# Side-chain swaps in a nanobody against an ESAT-6-like protein

The target is an ESAT-6-like protein from Eubacteriales.

Target sequence: MAQGKIVVETSRLDSTAAQVERLADQYQSEYGSLFGTVRDLQNAWSGEDNVAFTNQIEGFRNDFQKMERLMRDYAAYLRKVAESYRTTQDNVAAKAKTLSQGS

Starting nanobody, numbered sequentially along the chain: QVQLQESGGGLVEAGGSLRLSCLGSGLISGIVIRGWFRQAPGKEREFVASIWTGVSITNYADSVKGRFTISRDNAKNTVYLQMSSLKPEDTAVYYCAGMDLSKNEVWGQGTQVTVSS

Modelled complex:
């Protein structure tokens, strides 16, 4: 039946969205750790110039944050698509049930 | 093994300029930050400048800001220190160094810079 295959595919969309959210969480943790490591390495050598160094790296942090937001927006999009398919699948399943009684 | 070798030191008059070079060899790809330190007789080694190998983020000691410029040429595995407006207080042995993500350091053997008044 078309309903069973379509249900499996919407489940894959939801599963993929959850996976993208987990990857975004990991990405956020990793770039946060990267900036911590960068500060620690620089402070081990210089110590005194933290404000100037911090200002220089904040621009790069913004780029990582934009990529993280893009990932989360994509996951949200996949979930919206899955919900649209569920509405369509309910209509198709109702129609198929009527058609199989006539076939 | 990573090895670093300084060159370009020498005697220069106050107000003069000098460019130090730091050639890297061996497994240099693990080094994420490179820099220069100096040590005058009877003093502790002090930070001069640093540059990150992946991006051109630099940092300078206050005593050299505006006078010294660190740069890199990744194709040659070389880091430079352009020194200008030199003062007798800049007289020291200058060391280049590198650090990996695990904070392991590699050091050159040093080059003497002498600024005469």
């Amino acid at each position: 039946m078309a309903q069973g295959k379509i249900v499996v595919e919407t489940s894959r969309l939801d599963s993929t969205a959850a996976q993208v959210e987990r990857l975004a969480d990991q990405y956020q943790s990793e770039y946060g750790s990267l900036f911590g490591t960068v500060r620690d390495l620089q402070n081990a050598w210089s110590g005194e110039d933290n404000v100037a160094f911090t200002n220089q790296i904040e621009g790069f942090r913004n780029d990582f944050q934009k990529m993280e937001r893009l990932m989360r927006d994509y996951a949200a999009y996949l979930r919206k698509v899955a919900e649209s398919y569920r509405t369509t699948q309910d209509n198709v399943a109702a129609k198929a049930k009527t058609l199989s009684q006539g076939s | 093994q990573v090895q670093l070798q300084e060159s370009g030191g020498g005697l220069v008059e106050a107000g003069g300029s000098l460019r130090l070079s730091c050639l890297g060899s061996g497994l240099i790809s693990g080094i994420v930050i490179r820099g220069w330190f100096r040590q005058a007789p009877g003093k502790e080694r002090e930070f001069v400048a640093s540059i990150w190998t992946g991006v051109s983020i630099t940092n300078y000691a206050d005593s050299v800001k505006g006078r010294f410029t660190i740069s890199r040429d990744n194709a040659k595995n070389t880091v430079y220190l352009q020194m200008s407006s030199l003062k007798p207080e800049d007289t020291a042995v200058y060391y280049c160094a590198g650090m990996d993500l695990s904070k392991n350091e590699v050091w050159g053997q040093g080059t003497q810079v002498t600024v005469s008044s």

All structures here are computed, and the effect of each swap is inferred from the predicted interface rather than measured.

## Mutant 1: Ile33Thr

Ile33Thr is predicted to be tolerated, ranking about level with the starting design. It puts a smaller, more polar side chain into the binder's CDR1. Neither version settles into a reliable pose on the target, so there are no contacts to compare, and Ile33 stays.

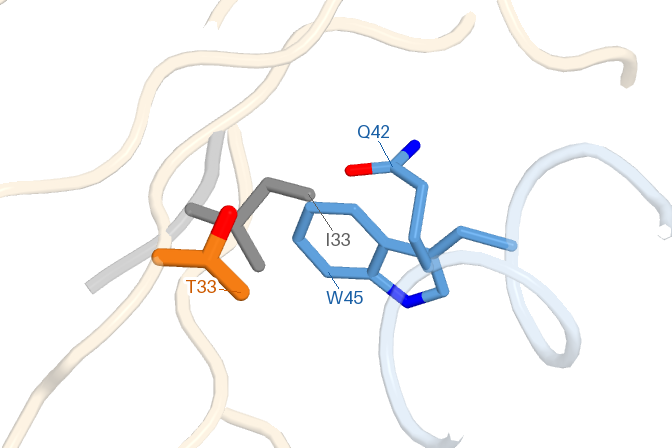
Ile33Thr with target Gln42 and Trp45; close-ups show the old side chain in gray, the new one in orange and target residues in blue. These views use one predicted model apiece and draw its polar contacts as dashes; a bond that most other predictions lack is treated as absent in the text.

## Mutant 2: Trp52Tyr

With Trp52Tyr, in CDR2, expected affinity is essentially unchanged. Tyrosine keeps an aromatic ring and a hydrogen-bonding group in a smaller frame. The docking remains uncertain, and the swap is not kept.

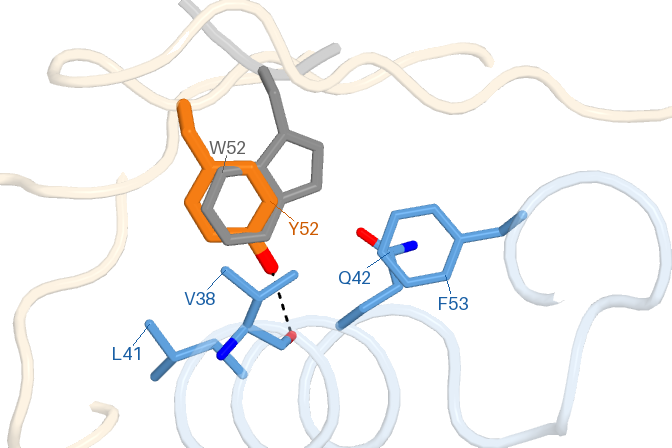
Trp52Tyr with target Val38, Leu41, Gln42 and Phe53.

## Mutant 3: Ser50Gly

Ser50Gly ranks lower than the starting design. The binder loses a small hydroxyl side chain at the start of CDR2 and gains backbone freedom. Either could matter, but without a dependable pose the cause is unclear.

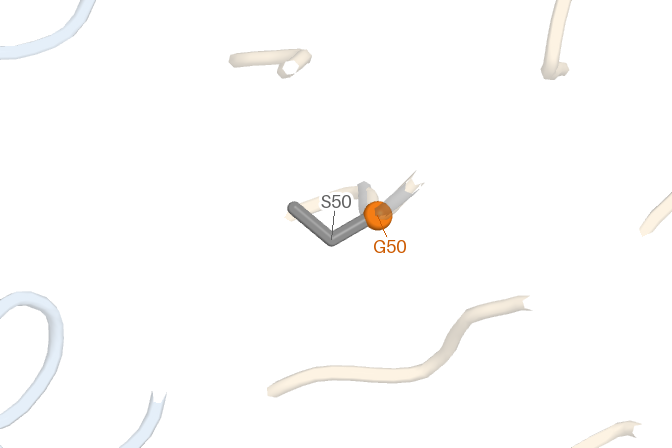
Ser50Gly, with the old binder laid onto the new pose and no target residue close enough to draw.

## Mutant 4: Gly35Asp

Gly35Asp is predicted to be damaging. It adds bulk and a negative charge at the end of CDR1, where the binder had no side chain. No trustworthy contacts are available to explain the drop.

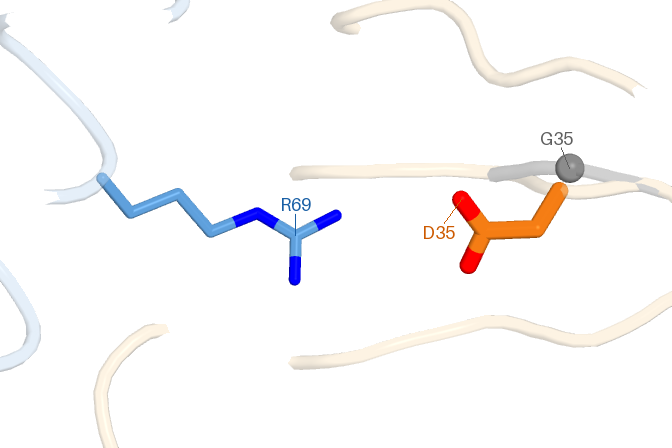
Gly35Asp with target Arg69, the old binder laid onto the new pose.

## Mutant 5: Gly35Pro

Gly35Pro is expected to reduce affinity as well, again with no clear pose. Proline restricts the backbone and removes its hydrogen-bond donor. Since two very different replacements both lose ground, this binder position may simply have little room for a side chain.

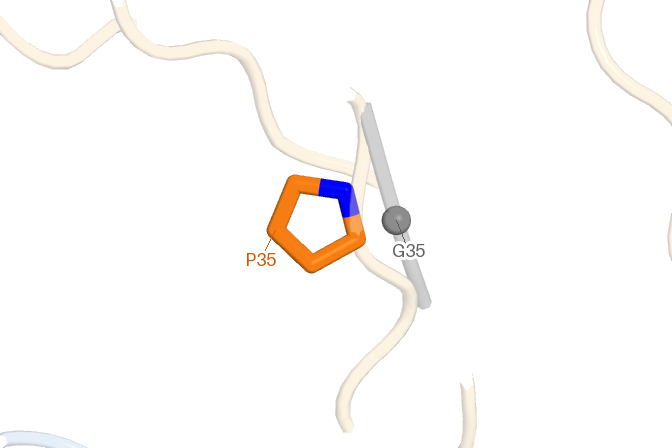
Gly35Pro, with the old binder laid onto the new pose and no target residue within drawing range.

## Mutant 6: Ile57Gly

The CDR2 swap Ile57Gly ranks below the starting design. Removing a branched hydrophobic side chain could cost packing surface or loosen the loop, though the placement is too uncertain to tell which.

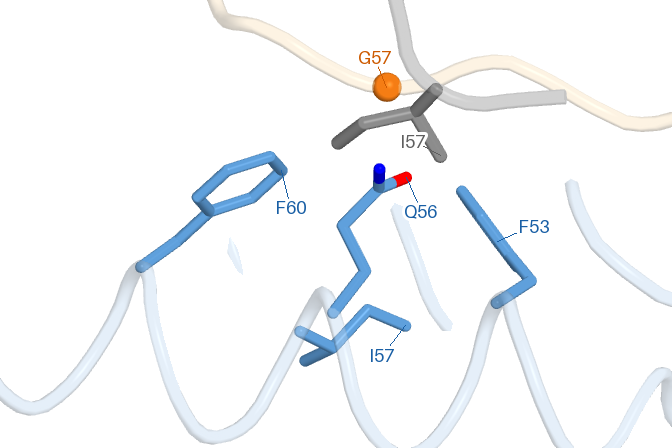
Ile57Gly with target Phe53, Gln56, Ile57 and Phe60.

## Mutant 7: Met99Trp

For Met99Trp, the prediction is reduced affinity. A flexible CDR3 side chain becomes a large, rigid ring system that may be harder to accommodate. That is only a guess, as neither version docks convincingly.

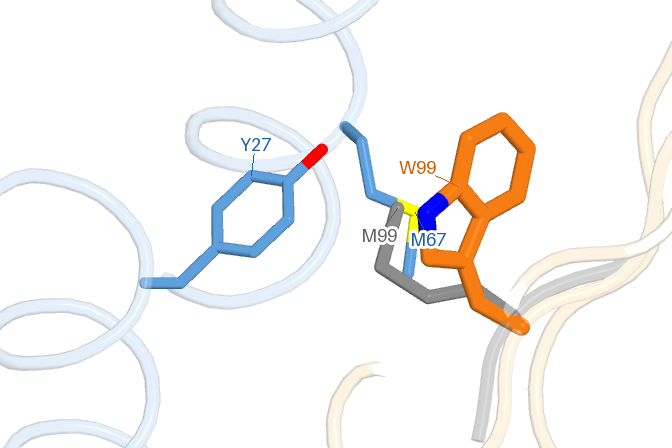
Met99Trp with target Tyr27 and Met67, the old binder laid onto the new pose.

## Mutant 8: Trp52Arg

Trp52Arg is predicted to be damaging. The pose is still unresolved, but tyrosine was tolerated here, which suggests that this CDR2 position prefers an aromatic ring to a long, charged chain.

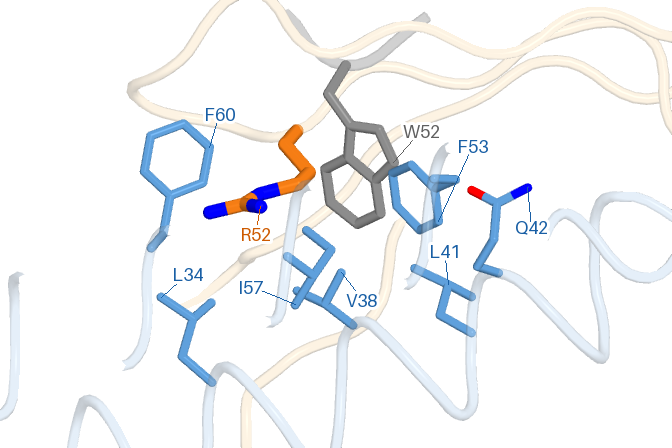
Trp52Arg with target Leu34, Val38, Leu41, Gln42, Phe53, Ile57 and Phe60.

## Mutant 9: Ile33Phe + Trp52Ile + Asp100Ile

Ile33Phe + Trp52Ile + Asp100Ile ranks lower, leaving the starting design as the best so far. The mutant puts a ring into CDR1, takes one out of CDR2 and removes a charge from CDR3. With simultaneous swaps and no credible pose, none can be singled out.

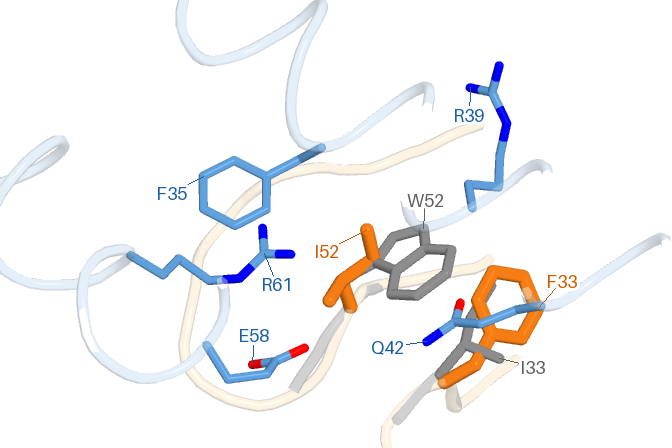
Trp52Ile and Ile33Phe with target Phe35, Arg39, Gln42, Glu58 and Arg61, the old binder laid onto the new pose.

## Mutant 10: Val55Ile

Val55Ile is expected to enhance affinity and becomes the best design so far. The binder now adopts a pose that can be interpreted, with Ile55 in CDR2 just grazing Val38 on a target helix. Isoleucine is one carbon larger than valine and may reach this hydrophobic surface more easily, but so light a touch hardly explains the gain alone.

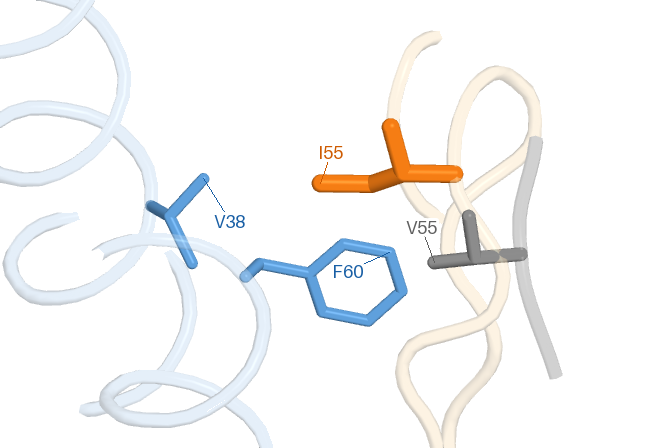
Val55Ile with target Val38 and Phe60.

## Mutant 11: Ile33Lys

Added to the Val55Ile design, Ile33Lys is predicted to be tolerated, with no real gain. Binder Ile33 rests against Trp45 in a target loop. Lysine keeps that packing, presumably through its hydrocarbon stem, and adds hydrogen bonds to the backbone of target Leu41 and Gln42.

Elsewhere, binder Trp52 gains packing on target Gln42 and Phe53, and binder Ile57 moves from target Phe60 to Ala52. The hydrogen bonds from binder Ser50 to target Gln42 and from the binder's Thr58 backbone to target Gln56 disappear. Gains and losses seem to cancel, and Ile33 is retained.

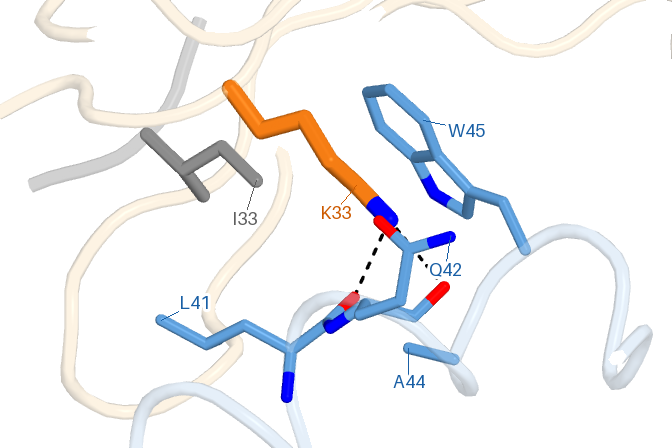
Ile33Lys with target Leu41, Gln42, Ala44 and Trp45.

## Mutant 12: Trp52Leu + Ser56Gly + Met99Leu

Trp52Leu + Ser56Gly + Met99Leu ranks lower than the best design so far. Before the swaps, binder Trp52 lies against target Val38 and Leu41 and hydrogen-bonds to Gln42. Binder Met99 sits on target Leu41 and Trp45, while binder Ser56 only skims target Gln56 and Phe60.

Afterwards there is no reliable pose. The leucines may fit these surfaces less well, or glycine may loosen CDR2, but this mutant cannot separate the effects.

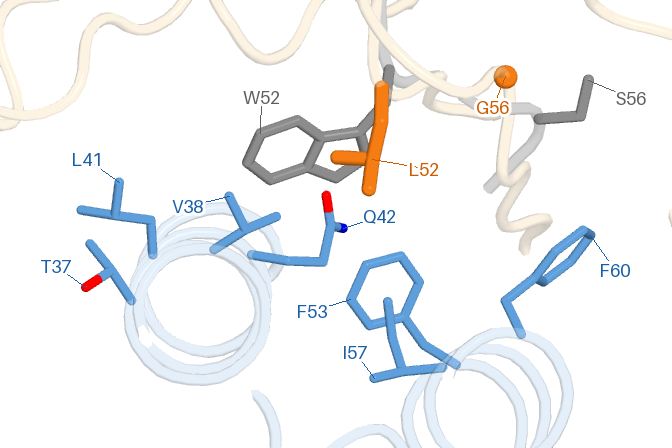
Trp52Leu and Ser56Gly with target Thr37, Val38, Leu41, Gln42, Phe53, Ile57 and Phe60.

## Mutant 13: Ser50Met + Trp52Phe + Gly54Phe

Ser50Met + Trp52Phe + Gly54Phe is predicted to be advantageous, and all three CDR2 swaps are carried forward. Binder Ser50 hydrogen-bonds to target Gln42 and touches Trp45, whereas Met50 trades that bond for packing across Gln42, Trp45 and Ser46. Binder Phe52 also gives up a hydrogen bond to target Gln42 but still covers Val38 and Leu41. Where Gly54 had no steady partner, binder Phe54 reaches target Leu34 and Val38.

Binder Ile33, Ile57 and Met99 pick up target Leu41, Gln56 and Ala44, respectively, while binder Asn59 leaves target Gln42. Broader hydrophobic coverage plausibly outweighs the lost hydrogen bonds, although the credit belongs to the swaps as a set.

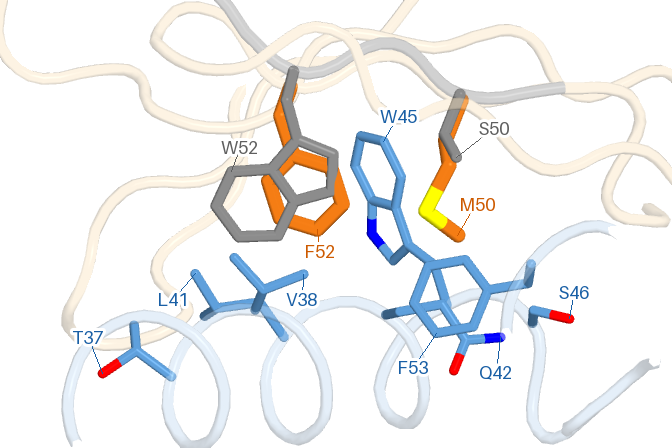
Trp52Phe and Ser50Met with target Thr37, Val38, Leu41, Gln42, Trp45, Ser46 and Phe53.

## Mutant 14: Ile33Lys

On the remodelled CDR2 background, Ile33Lys is expected to enhance affinity greatly, making this the best design so far. Binder Ile33 offers only packing, against target Leu41 and Trp45. Lys33 stays on Trp45, hydrogen-bonds to the Leu41 backbone and forms a salt bridge with target Glu48. Lysine suits such a spot because its stem can lie along a ring while its charged tip reaches polar partners.

The neighbours adjust too. Binder framework residue Phe47 moves from target Ser46 to Gly47 and Glu48, binder Met50 shifts from target Gln42 to Phe53, and binder Asn59 loses a hydrogen bond to target Asn50.

The same swap was neutral in mutant 11, where the salt bridge did not form. The CDR2 changes probably position the binder so that lysine can reach Glu48, so a neutral swap can be worth retesting once its surroundings change.

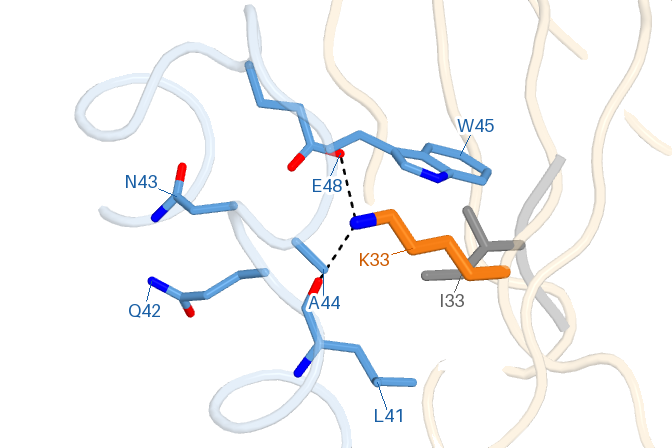
Ile33Lys with target Leu41, Gln42, Asn43, Ala44, Trp45 and Glu48.

## Mutant 15: Glu105Thr

Glu105Thr is predicted to be tolerated, ranking about the same as the best design so far. Binder Glu105, in CDR3, hydrogen-bonds to target Trp45. Threonine preserves that bond and adds packing on the same residue, while binder Lys103 gains a hydrogen bond to the backbone of target Asp40. The negative charge therefore looks dispensable, but the extra contacts bring no clear benefit, and Glu105 stays.

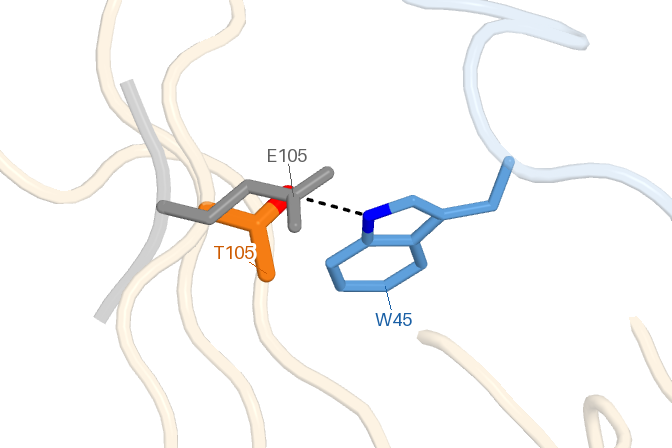
Glu105Thr with target Trp45.

## Mutant 16: Lys33Val + Gly98Arg + Glu105Val

Lys33Val + Gly98Arg + Glu105Val ranks far lower. Binder Val33 sits against target Leu41 and Trp45 but can make neither the backbone hydrogen bond nor the Glu48 salt bridge. In CDR3, Val105 loses the hydrogen bond to target Trp45, and Arg98, like the glycine before it, only brushes that residue.

The pose shifts, taking binder Phe47 off target Gly47 and Glu48 and binder Met50 off target Phe53. New packing of binder Met99 on target Leu41 and a salt bridge from binder Lys103 to target Asp40 do not compensate. Losing polar anchors around the Trp45 loop is a likely cause, though the bulk of Arg98 may contribute.

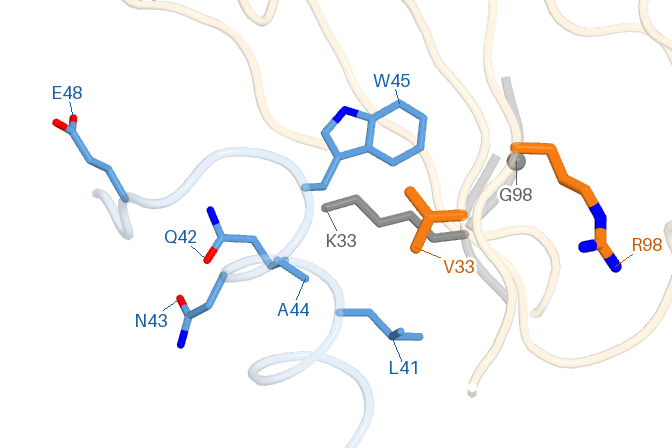
Lys33Val and Gly98Arg with target Leu41, Gln42, Asn43, Ala44, Trp45 and Glu48.

## Mutant 17: Arg34Trp + Ile55Met + Asn59Met

Arg34Trp + Ile55Met + Asn59Met is predicted to be severely damaging. Binder position 34, in CDR1, makes only glancing contact with target Trp45 either way. Binder Ile55 now nestles among target Leu34, Phe60 and Phe64, and Met55 exchanges Phe64 for Phe35.

Binder Asn59, in CDR2, lies against target Glu48, Asp49 and Phe53 and hydrogen-bonds to the Asp49 backbone. Met59 loses that bond and, while staying on Phe53, turns to target Gln42, Ser46 and Asn50. Binder Lys33 also loses its salt bridge, and binder Phe47 slips back to target Ser46. A weaker hold on the acidic part of the loop may explain the drop, but no single swap is isolated.

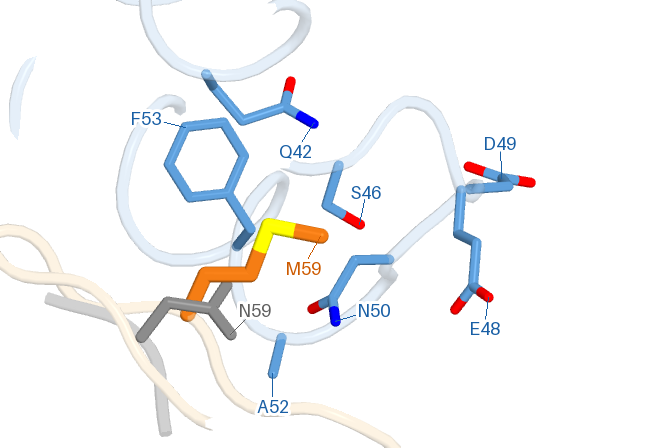
Asn59Met with target Gln42, Ser46, Glu48, Asp49, Asn50, Ala52 and Phe53.

## Mutant 18: Lys33Leu

Lys33Leu is expected to reduce affinity. Binder Leu33 packs against target Leu41 and Trp45, much as isoleucine and valine did, without lysine's hydrogen bond or salt bridge. Binder Phe47 returns from target Gly47 and Glu48 to Ser46, and binder Met50 leaves target Phe53 for Gln42 and Ser46.

This lone swap largely reverses the rearrangement in mutant 14, supporting the inference that lysine's charged tip helps set the pose. Lys33 is kept.

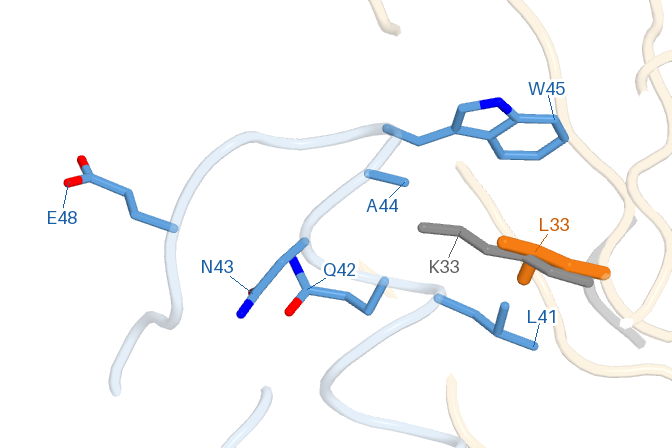
Lys33Leu with target Leu41, Gln42, Asn43, Ala44, Trp45 and Glu48.

## Mutant 19: Phe52Trp + Phe54Pro + Asn59Asp

With Phe52Trp + Phe54Pro + Asn59Asp, predicted affinity falls sharply. In the best design so far, binder Phe52 covers target Val38 and Leu41, binder Phe54 covers target Leu34, Thr37 and Val38, and binder Asn59 bonds to the target's Asp49 backbone.

The mutant has no dependable pose, so explanations are tentative. Proline removes a ring and constrains CDR2, while aspartate brings a negative charge toward target Glu48 and Asp49. Trp52 was compatible with an earlier pose but may fit this one differently.

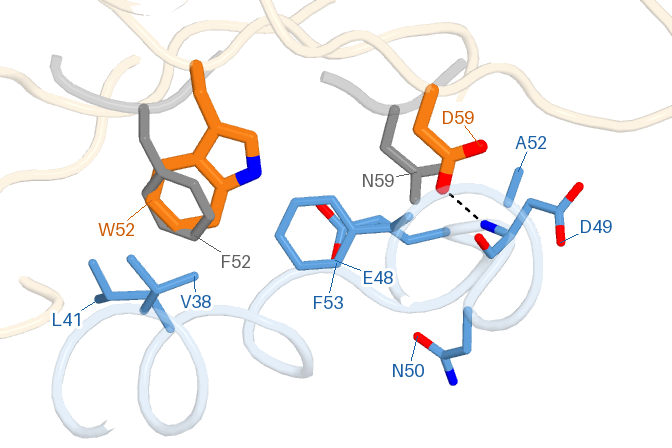
Phe52Trp and Asn59Asp with target Val38, Leu41, Glu48, Asp49, Asn50, Ala52 and Phe53.

## What this target wants from a binder

The best design overall is mutant 14, carrying Ile33Lys + Ser50Met + Trp52Phe + Gly54Phe + Val55Ile. It ranks far higher than the start, and its interface is predicted with moderate confidence.

Final sequence: QVQLQESGGGLVEAGGSLRLSCLGSGLISGIVKRGWFRQAPGKEREFVAMIFTFISITNYADSVKGRFTISRDNAKNTVYLQMSSLKPEDTAVYYCAGMDLSKNEVWGQGTQVTVSS

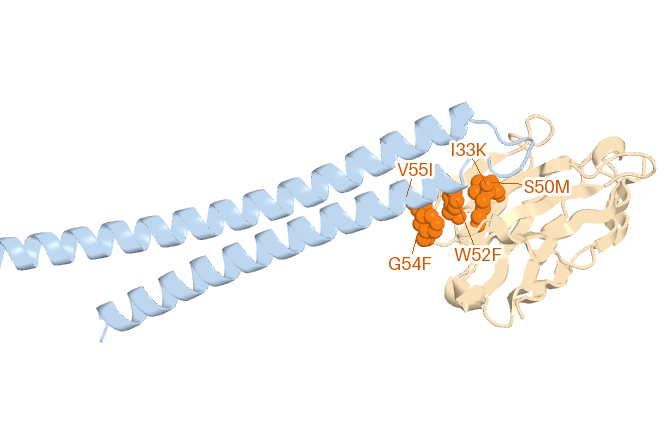
The whole final complex, with the target in pale blue, the binder in pale orange and side chains that differ from the start as orange spheres.

On the target's helices, the predictions favor hydrophobic coverage from CDR2. Binder Phe52 and Phe54 together cover target Leu34, Thr37, Val38 and Leu41, and binder Ile55 reaches target Leu34, Phe60 and Phe64. Binder Ile57 spans target Val38, Phe53, Gln56, Ile57 and Phe60, while the binder's Thr58 backbone hydrogen-bonds to target Gln56.

In the target's loop, Trp45 is the hub. It is surrounded by binder Lys33, Phe37, Phe47, Met50, Ala97 and Met99, with a hydrogen bond from binder Glu105, for which threonine can stand in. The neighbouring acidic residues appear to want polar or positive partners. Lysine at binder position 33, paired with target Glu48, is the best-supported choice, given the remodelled CDR2. Binder Asn59 bonds to the backbone of target Asp49, and framework Lys65 forms a salt bridge with it. Binder Asp62 puts a like charge close to that same aspartate, but no swap tests it.

The predictions disfavor leucine in place of binder Lys33 and, from the early mutants with uncertain poses, aspartate or proline at 35, glycine at 50 or 57, arginine at 52 and tryptophan at 99. Replacing Asn59, putting proline at 54 or putting valine at 105 also looks risky, though these appear only in combinations. Overall, they favor a binder that covers the hydrophobic helical surface, encloses target Trp45 and keeps its polar links to target Glu48 and Asp49.